User: The target is a STAS/SEC14 domain-containing protein from Thermodesulfobacteriota, possibly just one domain of it.

Target sequence: MGATVRQESSGILVVNISGGLLKEEMDGIQAAAMKRFGPQENARVLVVIESDFRGWVGDEAWNDMSFFIEHGDKIAKIAIVGDPKWETRMLMFAGAGFRRAPVKYFASGRLNEAYAWLG

Starting nanobody: QVQLVESGGGLVQAGGSLRLSCAASGRTFSKLNMAWFRQAPGKEREFVAAVHVRDYTFYADSVKGRFTISRDNAKNTVFLQMNSLKPEDTAVYYCAANKNPGGLLFESSIDYWGQGTQVTVSS

Computed backbone of the complex, before any changes:
Amino acid sequence: MGATVRQESSGILVVNISGGLLKEEMDGIQAAAMKRFGPQENARVLVVIESDFRGWVGDEAWNDMSFFIEHGDKIAKIAIVGDPKWETRMLMFAGAGFRRAPVKYFASGRLNEAYAWLG
Amino acid sequence: QVQLVESGGGLVQAGGSLRLSCAASGRTFSKLNMAWFRQAPGKEREFVAAVHVRDYTFYADSVKGRFTISRDNAKNTVFLQMNSLKPEDTAVYYCAANKNPGGLLFESSIDYWGQGTQVTVSS
């Protein structure tokens, strides 16, 4: 079980997600990420879905994610890297098509493309 | 308060097509994420397709390339065009909606459910 966030020297926020993702873990990641956002709408986020990821735990806990989307207006781009089997569900989870920022999914092994797309 | 009413279900031979419709009541239809779920006998209800408020669409892997979801905000209606139907598509199909920005990934986040319409695909 694990969800971590760190900021690279480039400024990119890297979120690693593994195992079963708990709502509390995601809330903690969101809070930590928000503390690193500057005043501009320029945050670039890389989400890495680890090979042992098995989905979301506690379906009922995930019934309200509007805070994440509403408070994500500081995000310019989100790149997600992971097994193709998670693409549709991760794009929905990340708010693709709903949030202003573009969200793009890259298959495992295409990490360099994800970094290039984030700029 | 939103009410969802499905129609268009029926019996069809494998390889055939059906078009499901879901009429929504209320003036907030254009602000809703809309989806179709289905439940086969003895199975848990599963996600089929979604169209979000900005017309982005999502499909379960099992239906990609065969099913198309669309919406008509002027008619307060969402559609599911189902082509190349297989016996495994046999299920009760439910229209679903919410306002959750994370979309329709989680059944617990669904605010409104329709009554369901039966689709039966014979071999």

Where does the nanobody sit?

Expert: It covers a hydrophobic helix and loop, target T88 to R100, and a partly acidic stretch, target W56 to F68. All structures and binding effects here are computed predictions rather than measurements. Numbering runs sequentially along each chain, with no antibody scheme.

User: The starting nanobody is our reference. Its H52 in CDR2 grazes target A96, and its P101 in CDR3 rests on target I69 and F98. What do H52->Y and P101->M do?

Expert: The mutant is superior by the score and becomes the reference. Y52 hydrogen-bonds to the target's M92 backbone and lies against M92, G95, G97 and F98. M101 reaches target F68, A94, G95, F98 and R99. The larger side chains probably fill space around this loop, though their contributions cannot be separated.

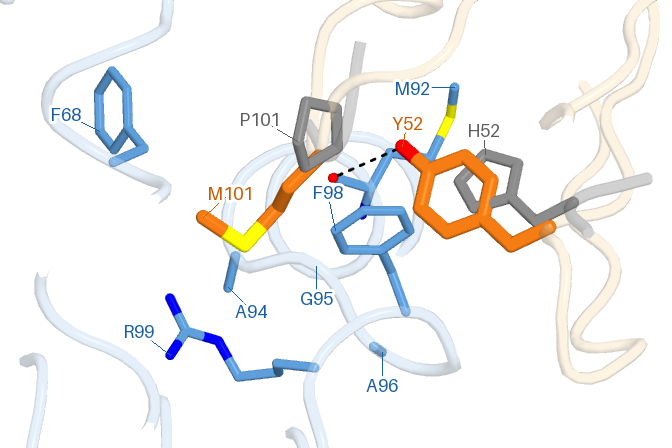
P101->M and H52->Y, with old side chains gray, new ones orange, and target residues including F68, M92 and F98 blue. These views use one predicted model apiece and draw its polar contacts as dashes; the discussion ignores those that don't recur across predictions.

User: What about K31->R, Y56->G and G102->Y? K31 has no stable contact, Y56 leans on target A96 and G97, and G102 skims target M65, M92 and F93.

Expert: This set is superior by the score, and all three changes carry forward. Y102 hydrogen-bonds to target Q30 and meets W62 and F93, while G56 makes little contact and R31 nothing lasting. Added aromatic packing may outweigh the ring lost at 56.

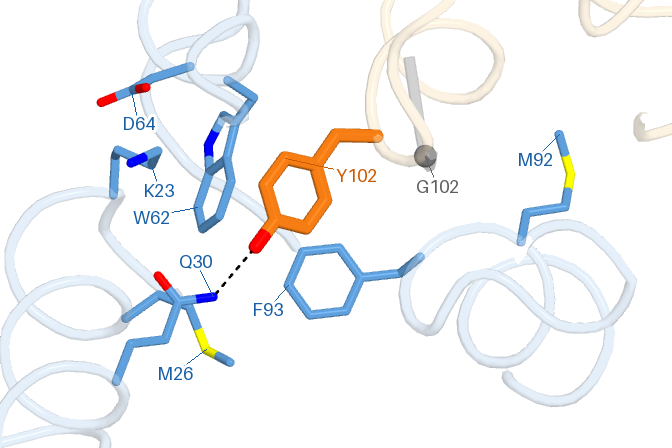
G102->Y beside target Q30, W62 and F93.

User: Binder N33 touches target F98, and binder F58 covers target T88, L91, M92 and A96. How do N33->I and F58->Y fare?

Expert: They are far inferior by the score. The mutant cannot be placed reliably, so there are no contacts to explain why.

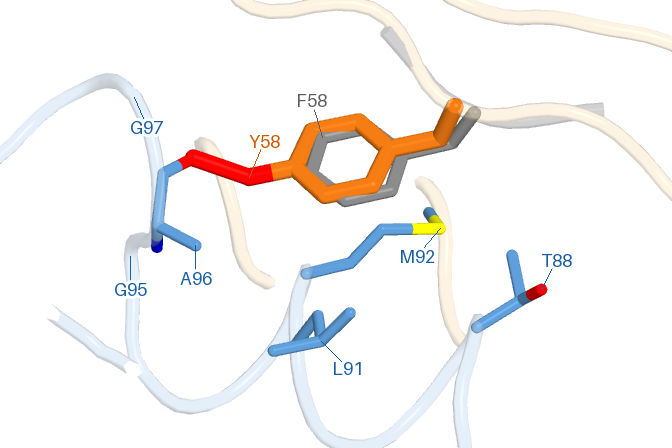
F58->Y with target T88, L91, M92 and A96.

User: Consider Y52->N, N100->S and M101->P. Y52 and M101 flank target F98, while N100 bonds to the target's N63 backbone and touches M65.

Expert: By the score, this is far inferior. N52 bonds to the target's A96 backbone but lacks tyrosine's packing, S100 merely brushes target M65, and P101 keeps only target F98. The shorter side chains probably leave the interface underfilled.

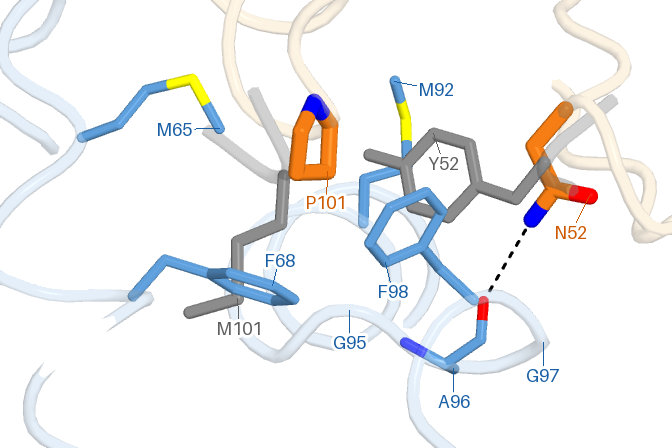
M101->P and Y52->N near target M92, A96 and F98.

User: And F58->W with L104->Y? F58 sits on the target helix around M92, a residue L104 hardly reaches.

Expert: The pair proves far inferior by the score. W58 keeps the same partners and Y104 meets target M92, but binder Y52 loses its packing there. The bigger rings may crowd that spot.

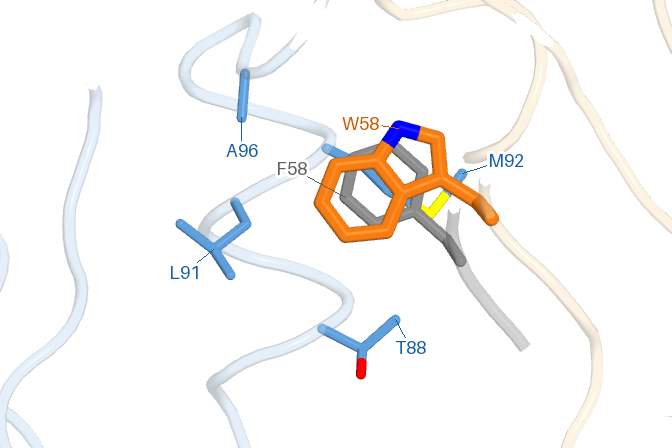
F58->W against target T88, L91, M92 and A96.

User: Binder V53 contacts target F98, and binder S109 skims target D59, E60, W62 and N63. What follows from V53->I and S109->V?

Expert: A mutant superior by the score, which becomes the reference. I53 stays on target F98, although binder R54 stops packing there, and V109 settles against target E60 and N63. Valine may fit the carbon portions of these polar residues, but either change could be responsible.

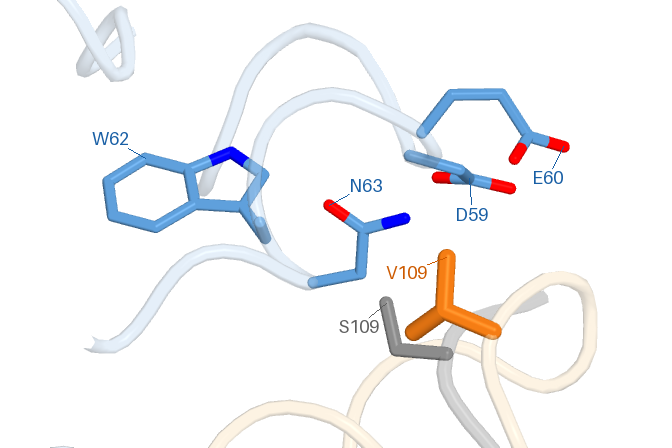
S109->V beside target D59, E60, W62 and N63.

User: How about I53->L and K99->R? I53 rests on target F98, which K99 only grazes.

Expert: Together they are far inferior by the score. Both positions keep similar contacts, yet binder Y52 loses its hydrogen bond to target M92. Leucine's different branching might nudge its neighbour, though arginine could also contribute.

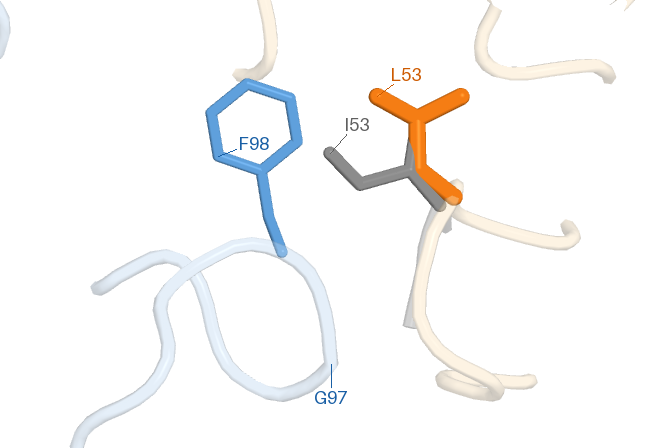
I53->L near target G97 and F98.

User: Suppose the changes are I53->V, M101->P and V109->S. I53 touches target F98, M101 spans target F68, A94, G95 and F98, and V109 meets target E60 and N63.

Expert: That is inferior by the score. V53 still touches target F98, P101 retains only that partner, and S109 makes just glancing contacts. Thinner CDR3 packing is a plausible cause.

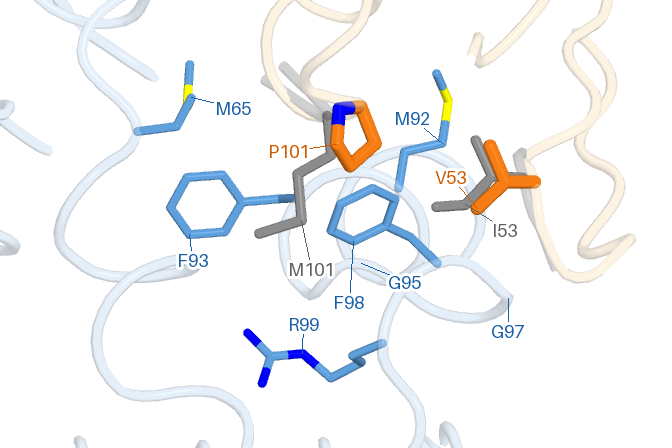
M101->P and I53->V with target G95, F98 and R99.

User: What of Y52->I with I53->V? Both old residues touch target F98, and Y52 also bonds to the target's M92 backbone.

Expert: The score rates it far inferior. I52 reaches only target F98, V53 has no lasting contact, and binder R54 loses its backbone bond to target G97. CDR2 seems to sit less snugly on the target loop.

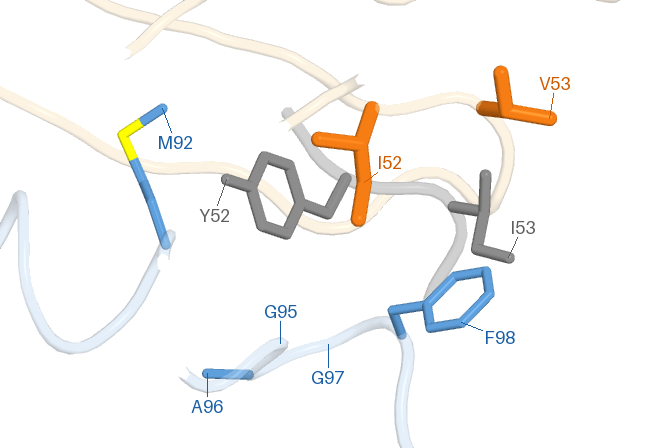
Y52->I and I53->V near target M92, G97 and F98.

User: Take Y52->L and V109->P, where Y52 lies along target M92, G95, G97 and F98, and V109 against target E60 and N63.

Expert: This mutant is far inferior by the score, and no dependable binding arrangement emerges. Leucine lacks the hydroxyl and proline restricts the backbone, but either explanation is conjecture.

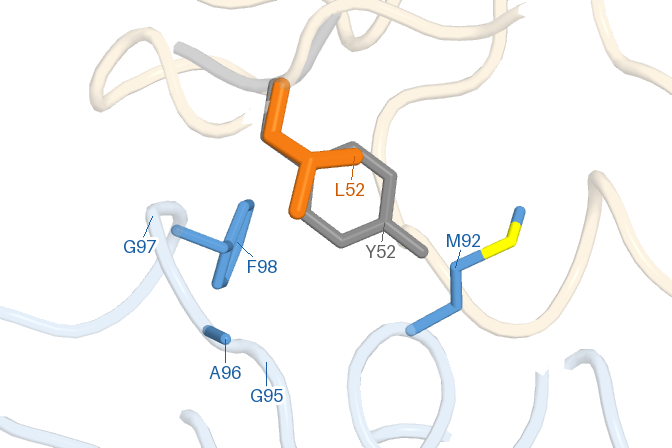
Y52->L, overlaid on the earlier design's pose, with target M92, G97 and F98.

User: What happens with Y52->M, D55->N and G56->Q? Y52 has those same contacts, while D55 and G56 lightly touch target G97, and G56 also A96.

Expert: It is about level by the score, so the reference stays. M52 contacts only target G97, but Q56 meets target A96 and hydrogen-bonds to the G97 backbone. Those additions may offset the missing tyrosine.

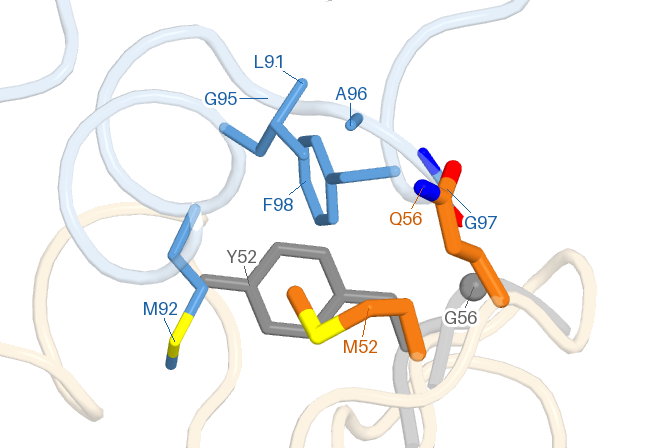
Y52->M and G56->Q beside target M92, A96 and G97.

User: Binder N98 has no persistent contact, and binder N100 bonds to the backbone of target W62 and N63 and touches M65. What do N98->S and N100->L give?

Expert: The result is superior by the score, and both changes join the reference. L100 lies against target N63 and M65, binder Y102 gains a bond to the target's D64 backbone, and S98 remains out of steady contact. Nonpolar packing beside methionine may repay the lost hydrogen bonds, though S98 could influence loop shape.

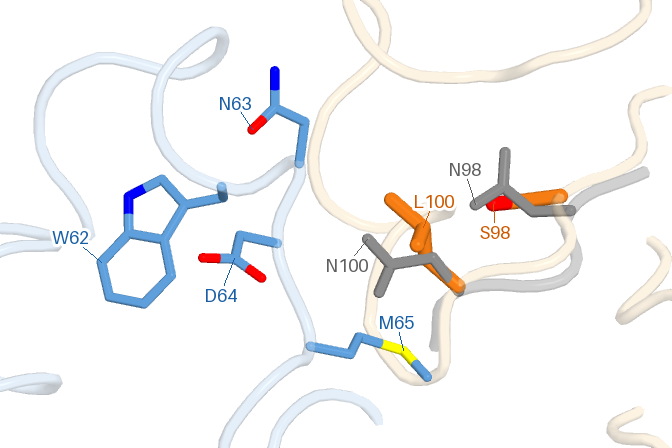
N100->L and N98->S with target W62, N63, D64 and M65.

User: On this reference, what about Y52->N and M101->P? Y52 still bonds to target M92, and M101 contacts target M65, F68, A94, G95, F98 and R99.

Expert: By the score they are far inferior. N52 scarcely reaches the target, P101 keeps just target F68 and F98, and binder R54 loses its hold on target G97. New hydrogen bonds from binder Y59 and S108 apparently cannot compensate.

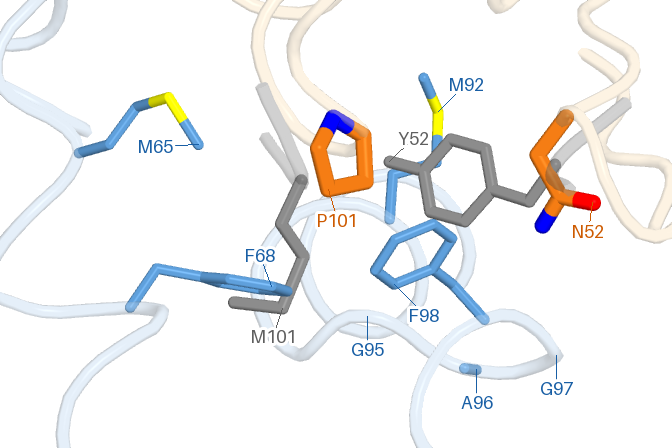
M101->P and Y52->N among target F68, M92, G97 and F98.

User: And L100->E with L105->W? L100 touches target N63 and M65, and L105 touches target R89, M92 and F93.

Expert: This combination comes out far inferior by the score. E100 makes only faint contact, while W105 trades target R89 for W56. A carboxylate may be unwelcome near this acidic stretch, and tryptophan's bulk may shift CDR3.

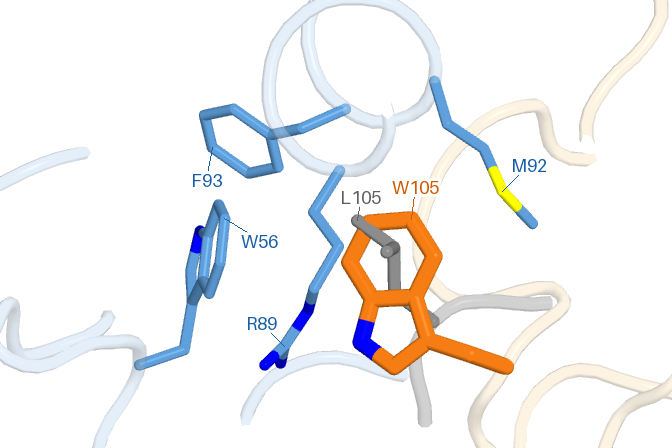
L105->W beside target W56, R89, M92 and F93.

User: How do L100->K and Y102->L compare? L100 rests on target N63 and M65, while Y102 contacts target W62, M65 and F93 and bonds to the D64 backbone.

Expert: They are far inferior to the reference by the score. K100 hydrogen-bonds to target N63 and still touches M65, but L102 gives up target W62 and D64. Binder Y52 also loses its bond to target M92, suggesting the disturbance spreads beyond CDR3.

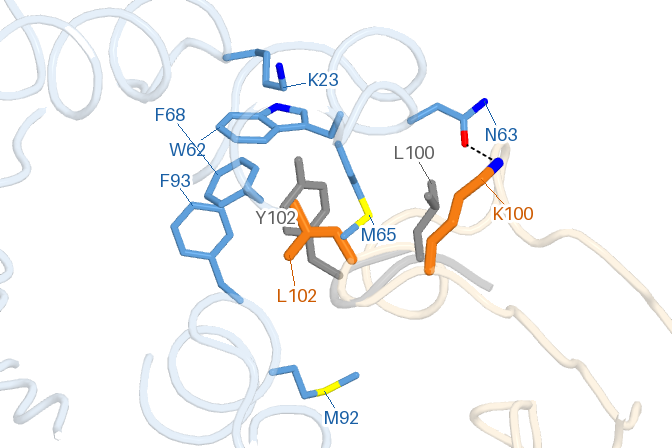
Y102->L and L100->K near target W62, N63, M65 and F93.

User: Which design is best overall?

Expert: The one carrying K31->R, H52->Y, V53->I, Y56->G, N98->S, N100->L, P101->M, G102->Y and S109->V. It is far superior to the start by the score, with a confidently predicted interface.

Its sequence: QVQLVESGGGLVQAGGSLRLSCAASGRTFSRLNMAWFRQAPGKEREFVAAVYIRDGTFYADSVKGRFTISRDNAKNTVFLQMNSLKPEDTAVYYCAASKLMYGLLFESVIDYWGQGTQVTVSS

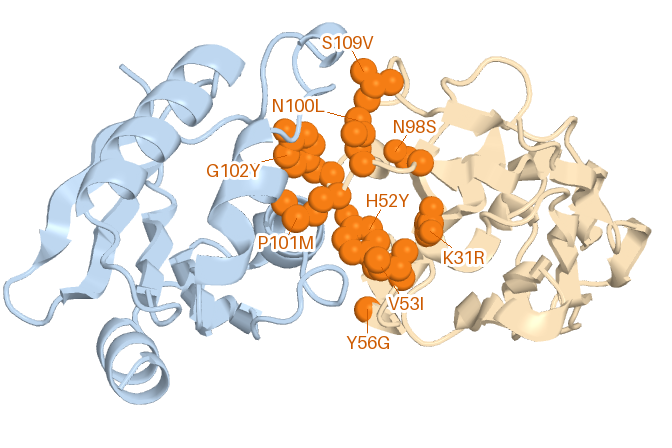
The whole final complex, with the target pale blue, the binder pale orange and side chains that differ from the start as orange spheres.

User: What does this target want from a binder?

Expert: The predictions favor close hydrophobic packing around target M92, F93 and F98, supported by hydrogen bonds to the target backbone. In the binder's CDR2, that means tyrosine at 52, isoleucine at 53 and phenylalanine at 58, with R54 bonding to the target loop. In CDR3, they favor leucine at 100, flexible methionine at 101, tyrosine at 102 and compact valine at 109, alongside the original L105 and F106.

They disfavor mutants with proline at 101, charge at 100, tryptophan at 58 or 105, leucine at 53 or 102, or a replacement for Y52 without compensating contacts nearby. Since the changes come in groups, each single-position preference remains an inference.